User: The target is the DUF7674 family protein from Lactococcus taiwanensis.

Target sequence: MINYDNANYVLINKFPKMREIYLEDEDYYEDLPYLFYESEFTPYIMKLIDTNSITQLKEVFEFIEKLLEMGDERLRTLVGVSVVESLFFENKFMENFEELSKLMGKHTLMEFHQCTDFKNRIENEQKK

Starting binder: MYEGIRELNKKVKKIKDKEIRKLLRKLLDLALKMDFFRVDTDEYSELVEEYKEVLQELKDIAKKKGKKKPVVFDPRIEEIEEILQ

Predicted complex (target, then binder):
């Protein structure tokens, strides 16, 4: 079962580097998945982009898609905020979006489209 | 911004006082959570109340330990306090 309450557990069980980071400060991230995903997982993804680690990036986006498809509403919100929106505002990520989007499932793509729609709405309101 | 939270998190990890560190990391997590919800929702209001409670506990502990300045590192935290007067 994948849900908000076990979000940190599923992440560290999937990615050994994330488990290493989590266990260095065992109690630090307990029950704080927004902080853990934002401060550790999203930078991990950016490092994979920096090193062009395509195989690992495929695993990451398969994991993200699984959370968005199979998770509860609170988990989808966590991923939408601390991963998808965070990546959307990373210039280096968006510069590579056309190629990276080929690794994404439909639920992940929908989350990124929501970020684009929000940005466009705000920019249009400022021009009125 | 999210970049600002990541830098604050690095500083909070280095804090030796376990009570202050625990409350500050909770505030960072709540700040991230609140950033997504619309301000006119019940979810946002509940998060604001939880944030206020944690912040008040942090202020009480800082006062008890003789600290003169509030432990506030994130400009969004200061803006939220101003709104919630």
């Amino acid at each position: 079962m994948i849900n908000y309450d076990n979000a940190n557990y599923v992440l560290i069980n999937k990615f050994p580097k994330m488990r290493e980071i989590y266990l260095e400060d065992e109690d630090y991230y307990e029950d704080l998945p927004y902080l853990f995903y934002e401060s550790e997982f999203t930078p991990y993804i950016m490092k994979l982009i920096d090193t062009n680690s395509i195989t690992q990036l495929k695993e990451v986006f398969e994991f993200i898609e699984k959370l968005l498809e199979m998770g509860d509403e609170r988990l989808r919100t966590l991923v939408g905020v601390s991963v998808v929106e965070s990546l959307f505002f990373e210039n280096k990520f968006m510069e590579n979006f056309e190629e990276l989007s080929k690794l994404m499932g439909k639920h992940t793509l929908m989350e990124f489209h929501q970020c684009t729609d929000f940005k466009n709405r705000i920019e249009n309101e400022q021009k009125k | 911004m999210y970049e600002g939270i990541r830098e604050l998190n690095k500083k909070v990890k280095k804090i030796k006082d376990k009570e202050i560190r625990k409350l500050l990391r909770k505030l960072l997590d709540l700040a991230l959570k609140m950033d997504f919800f619309r301000v006119d929702t019940d979810e946002y209001s509940e998060l604001v109340e939880e944030y206020k409670e944690v912040l008040q506990e942090l202020k009480d502990i800082a006062k008890k330990k003789g600290k003169k300045k509030p432990v506030v590192f994130d400009p969004r935290i200061e803006e939220i306090e101003e709104i919630l007067q």

Advisor: All structures and binding changes here are computed predictions, not measurements.

User: In the first trial, could R21M weaken the interaction? The binder's R21, in helix 2, rests against target Y28.

Advisor: Yes, it likely weakens it a great deal. M21 finds no lasting contact, and binder V12 also loses Y28. Methionine keeps a long side chain but lacks arginine's flat, charged tip, which may be what suits the aromatic ring.

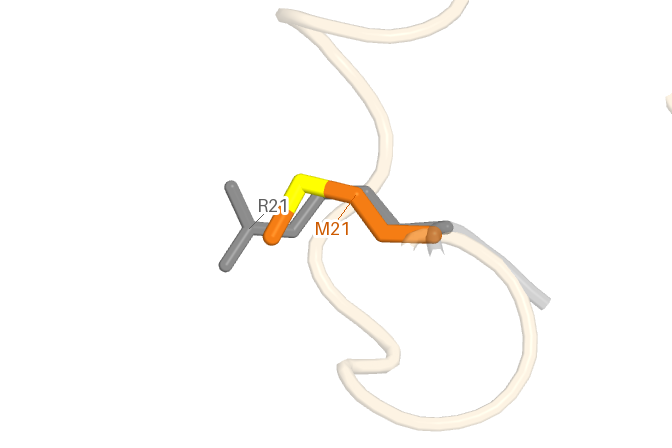
R21M, with the old side chain gray and the new one orange; target residues, blue in these close-ups, are too distant to appear. In every panel, a dashed line is a polar contact in that particular model; a bond that most other predictions lack is treated as absent in the text.

User: How would Y2H change engagement? Binder Y2, in helix 1, lies against target E38 and E85 and hydrogen-bonds to E85.

Advisor: It is predicted to strengthen engagement, so Y2H becomes the reference. H2 hydrogen-bonds to both glutamates and also touches target V81 and S86. The smaller ring, with two nitrogens, probably fits this acidic spot better.

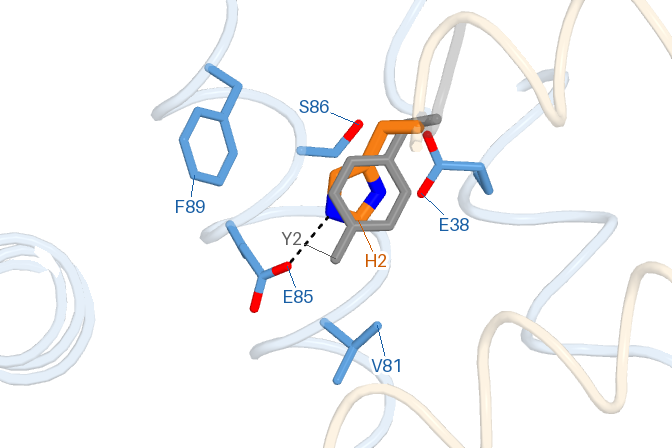
Y2H with target E38, V81, E85, S86 and F89.

User: Would swapping the reference for the D40S variant improve our hit? Binder D40 sits in a loop without steady target contact.

Advisor: No, the model calls it a lateral change, and the reference stays. S40 makes no steady contact either. Nearby, binder F36 loses target T77 and V81 while binder F37 gains target F118, with no apparent net benefit.

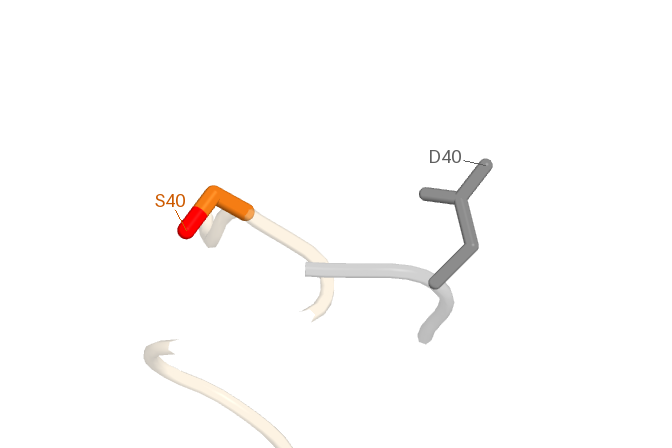
D40S, with no target residue near enough to draw.

User: Real talk, is D42E bad news for binding? Binder D42, in helix 3, has no regular partner on the target.

Advisor: No, it's neutral news in the prediction, and D42 stays. E42 keeps the charge and still engages nothing, which probably explains the indifference.

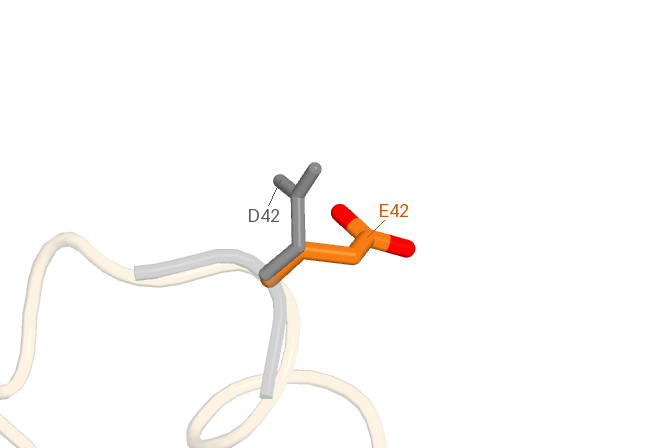
D42E, with no target residue within drawing range.

User: Could R21E weaken the interaction? In the reference, binder R21 touches target Y28 and also forms a salt bridge with D25.

Advisor: Yes, it likely weakens it severely. The model cannot place this variant reliably, so its contacts are unknown. Reversing the charge would plausibly turn attraction to D25 into repulsion.

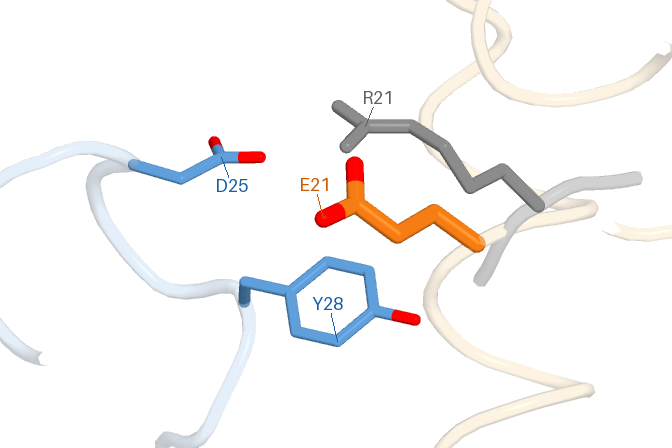
R21E with target D25 and Y28.

User: How would N9R/L32Y change engagement? Binder N9, in helix 1, hydrogen-bonds to target Y28, Y29 and S39 and touches L35. Binder L32, in helix 2, nestles against target Y34, L35 and E38.

Advisor: Predicted engagement weakens sharply, and no dependable binding arrangement emerges. Both substitutions add bulk at closely fitted positions, so crowding is plausible, but neither can be blamed individually.

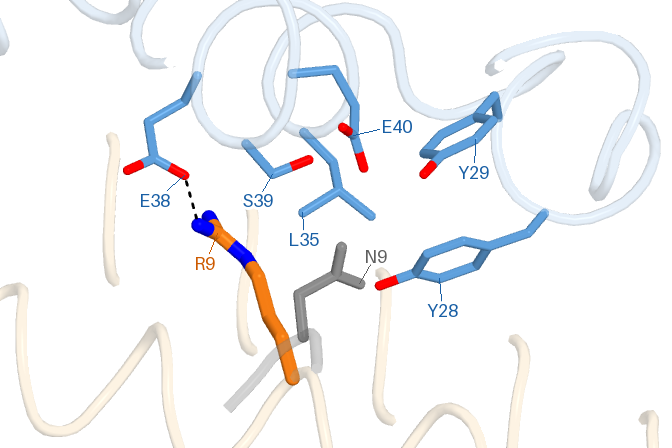
N9R with target Y28, Y29, L35, E38, S39 and E40.

User: Would the R21A/D29Y variant improve on the reference? Binder R21 holds target D25 and Y28. Binder D29, in helix 2, touches target L32, Y34 and L35 and hydrogen-bonds to the backbone of the last two.

Advisor: No, it is a large predicted setback. A21 loses its contacts. The new tyrosine hydrogen-bonds to target Y4 and still touches L32 and Y34, but gives up the backbone bonds, which suit a small carboxylate. Losing R21 is already costly alone, so the share due to D29Y is unclear.

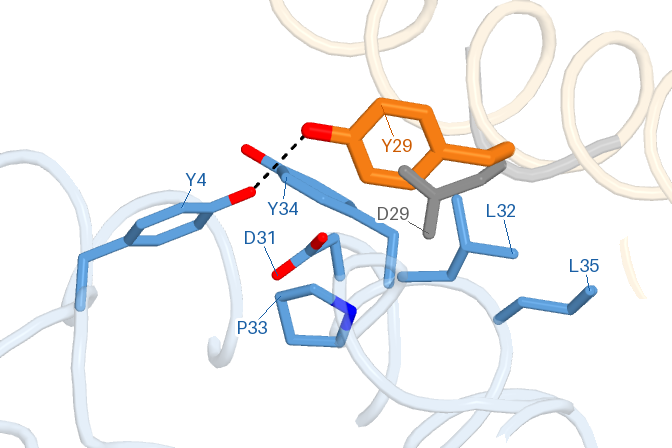
D29Y with target Y4, D31, L32, P33, Y34 and L35.

User: Is R6N bad news for binding? Binder R6, in helix 1, forms salt bridges with target E38 and E90 and hydrogen-bonds to S86 and the E38 backbone.

Advisor: Yes, predicted binding suffers. N6 reaches only target S39, with a hydrogen bond, and binder H2 loses its bond to E85. A short, neutral amide apparently cannot replace a long, positive side chain spanning two glutamates.

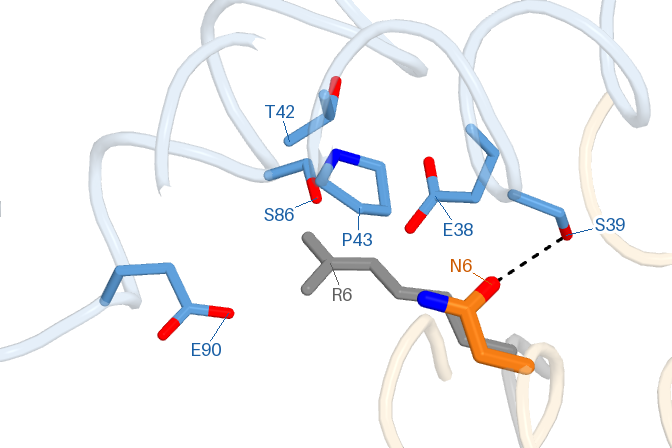
R6N with target E38, S39, T42, P43, S86 and E90.

User: Could R6I/D35N weaken the interaction? Binder R6 bridges target E38 and E90, while binder D35, in helix 2, sits near the like-charged target E85.

Advisor: Yes, it likely weakens it greatly. I6 only grazes target E38, S39 and P43, N35 has no steady partner, and binder H2 loses V81 and E85. Any relief from removing D35's charge seems outweighed by the missing salt bridges, though the two effects aren't separated.

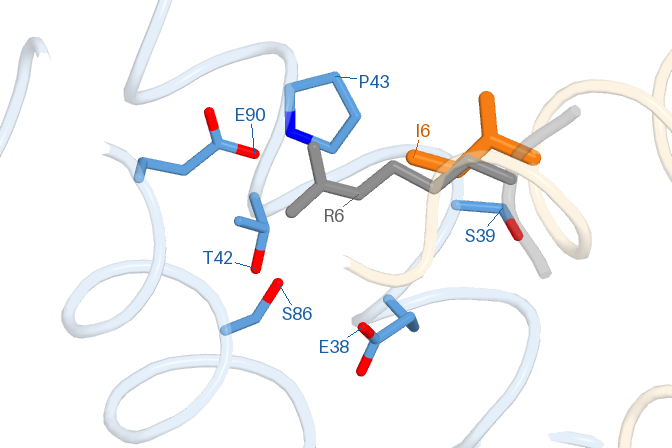
R6I with target E38, S39, T42, P43, S86 and E90.

User: How would R6T change engagement? It replaces the same arginine between target E38 and E90.

Advisor: It weakens engagement in the model. T6 merely leans on target S39, and binder H2 loses E85 and S86. All three replacements lose the salt bridges and loosen H2, suggesting that R6 also steadies its neighbor.

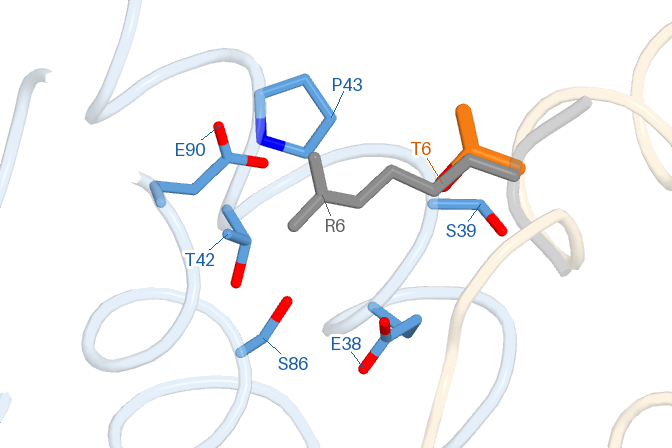
R6T with target E38, S39, T42, P43, S86 and E90.

User: Would swapping in K13Y/F36K improve our hit? Binder K13, in helix 1, touches target Y28, hydrogen-bonds to Y29 and forms a salt bridge with E40. Binder F36, in helix 2, covers target T77 and V81.

Advisor: No, the prediction is a major setback. The binder docks differently, with Y13 brushing target E85 and K36 pairing with target D5. Losing K13's anchoring may contribute, but the new lysine could also favor the shift.

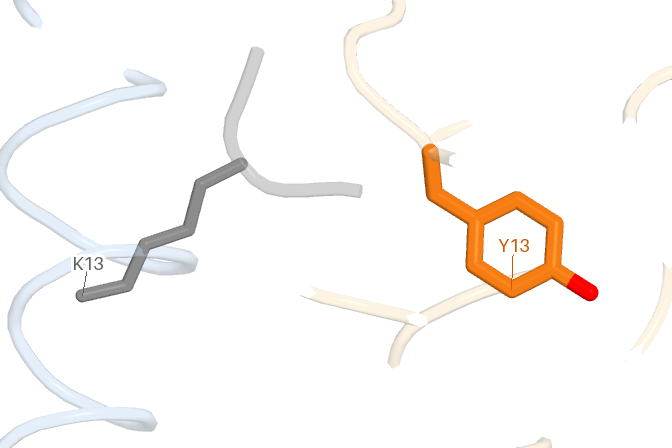
K13Y, with no target residue close enough to show.

User: Real talk, is L32W bad news? Binder L32 fits against target Y34, L35 and E38.

Advisor: Yes, modelled binding suffers badly. W32 keeps target Y34 and E38, adds V81 and hydrogen-bonds to S82, but loses L35. Binder D29 also loses target L35 and its bond to the Y34 backbone. The large ring probably pushes neighbors out of place, costing more than its new contacts return.

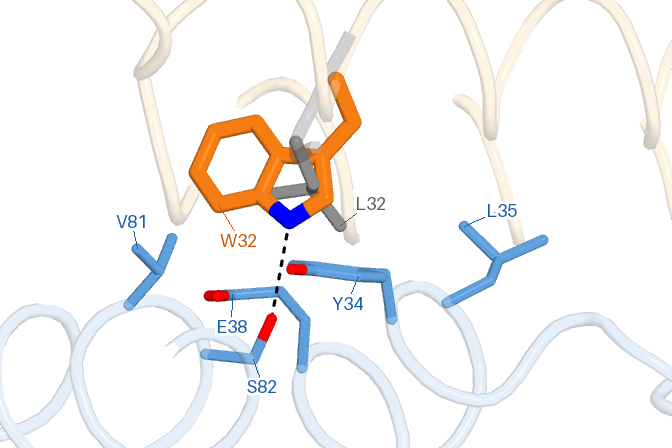
L32W with target Y34, L35, E38, V81 and S82.

User: Could H2Y/K33W weaken the interaction? Binder H2 hydrogen-bonds to target E38 and E85 and touches V81 and S86. Binder K33, in helix 2, lies on target Y34, near the positive R74.

Advisor: Yes, it likely weakens it considerably. Y2 loses V81 and the hydrogen bond to E38, while W33 still touches Y34. Undoing Y2H probably explains part of the drop, leaving the effect of K33W uncertain.

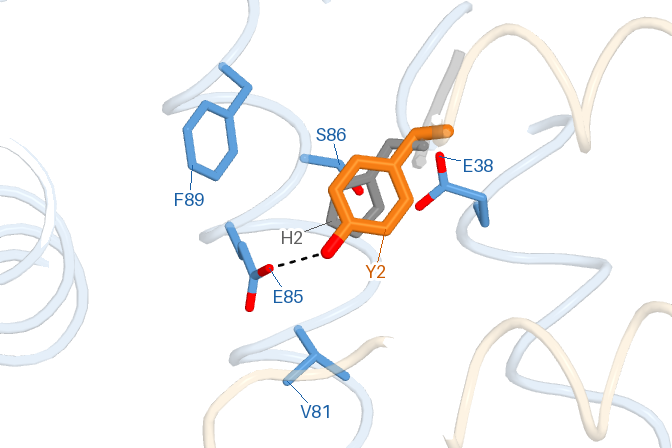
H2Y with target E38, V81, E85, S86 and F89.

User: How would F36P/I83V change engagement? Binder F36 contacts target T77 and V81, and binder I83, in helix 4, has no steady target contact.

Advisor: Predicted engagement is essentially unchanged, so the reference stands. Neither new residue holds the target, but binder D35 picks up V81, and binder F37 meets target F118 and I122. The F36 ring seems dispensable, perhaps because neighbors compensate.

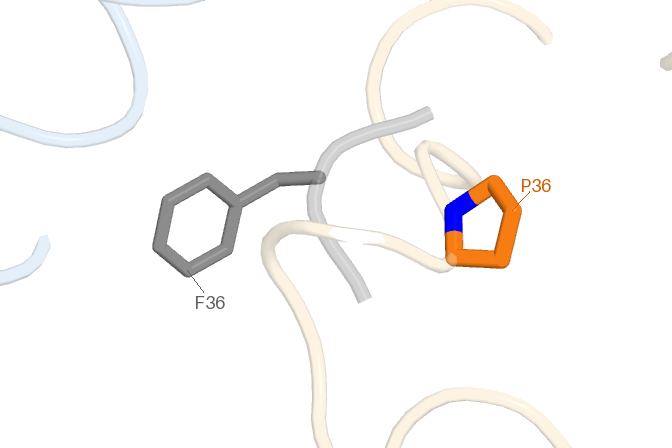
F36P, with no target residue near enough to appear.

User: Would R25Y/E82K improve on the reference? Binder R25, in helix 2, touches target Y28 and L32 and hydrogen-bonds to the backbone of D27 and Y28. Binder E82, in helix 4, has no lasting target contact.

Advisor: No, it is a large computed setback. The binder sits differently, with Y25 on target Y34 and L35 and K82 still unengaged. Losing arginine's hold on the target loop is the likelier cause, though it isn't tested alone.

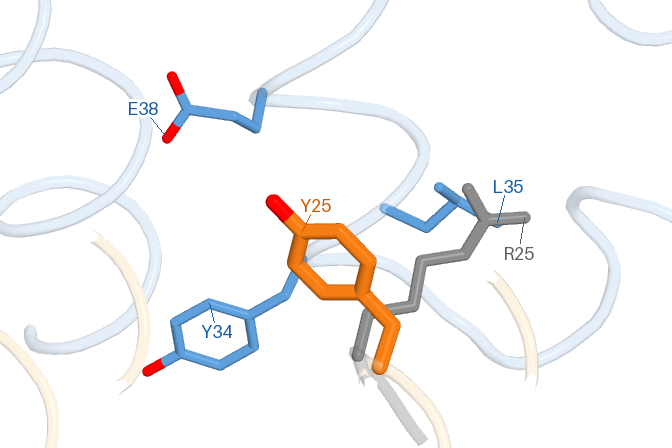
R25Y with target Y34, L35 and E38.

User: Is E3Q/F36A bad news for binding? Binder E3, in helix 1, has no steady partner, and binder F36 rests on target T77 and V81.

Advisor: No, good news: predicted binding rises, and this becomes the reference, with H2 retained. Q3 skims target F89 and E90, A36 lightly touches Y34, T77 and V81, and binder R6 gains target P43. Removing a negative charge near E90 may help, as may trimming the ring, but these faint contacts don't establish which matters.

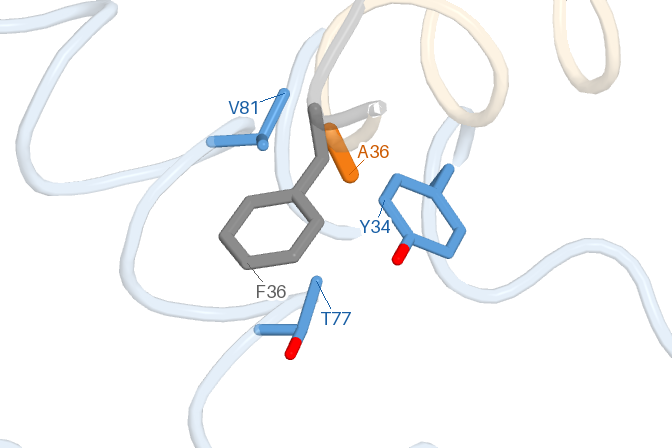
F36A with target Y34, T77 and V81.

User: Could I5V weaken the interaction? Binder I5, in helix 1, only brushes target L35.

Advisor: Unlikely; it should stay similar, and I5 is kept. V5 makes the same glancing contact, so the missing methyl group probably contributes little.

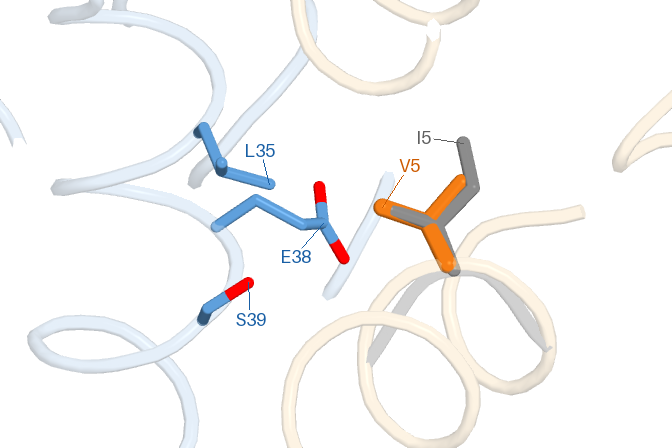
I5V with target L35, E38 and S39.

User: Which design comes out best, and what does this target want?

Advisor: Y2H/E3Q/F36A is best, with a confidently modelled interface and far better predicted binding than the start.

Final binder: MHQGIRELNKKVKKIKDKEIRKLLRKLLDLALKMDAFRVDTDEYSELVEEYKEVLQELKDIAKKKGKKKPVVFDPRIEEIEEILQ

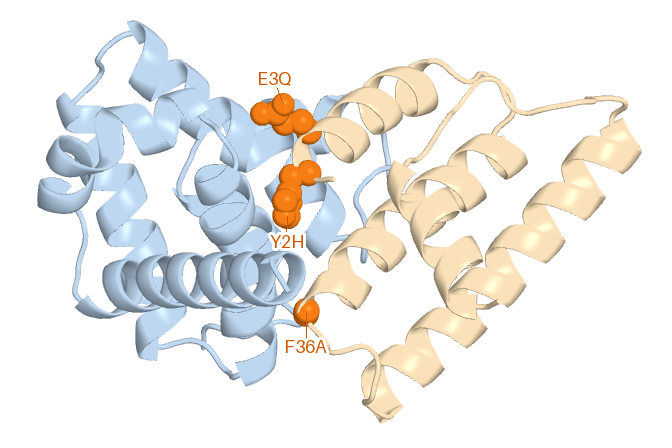
The final complex, with the target pale blue, the binder pale orange and side chains that differ from the start as orange spheres.

The predictions favor a binder that meets the target's acidic, tyrosine-rich face with helices 1 and 2. The clearest preferences are histidine at binder position 2 for target E38 and E85, arginine at 6 for E38 and E90, arginine at 21 for D25 and Y28, and leucine at 32 against Y34 and L35.

They also favor keeping the binder's small, polar N9 and D29 for hydrogen bonds, and its long, positive K13 and R25 around target Y28, though these are changed only in pairs. Glutamine at 3 and alanine at 36 are favored together, while the substitutions tried at 5, 40, 42 and 83 matter little. The changes to avoid are removing the arginines at 6 or 21 and forcing a bulky ring into position 32, even when it adds contacts.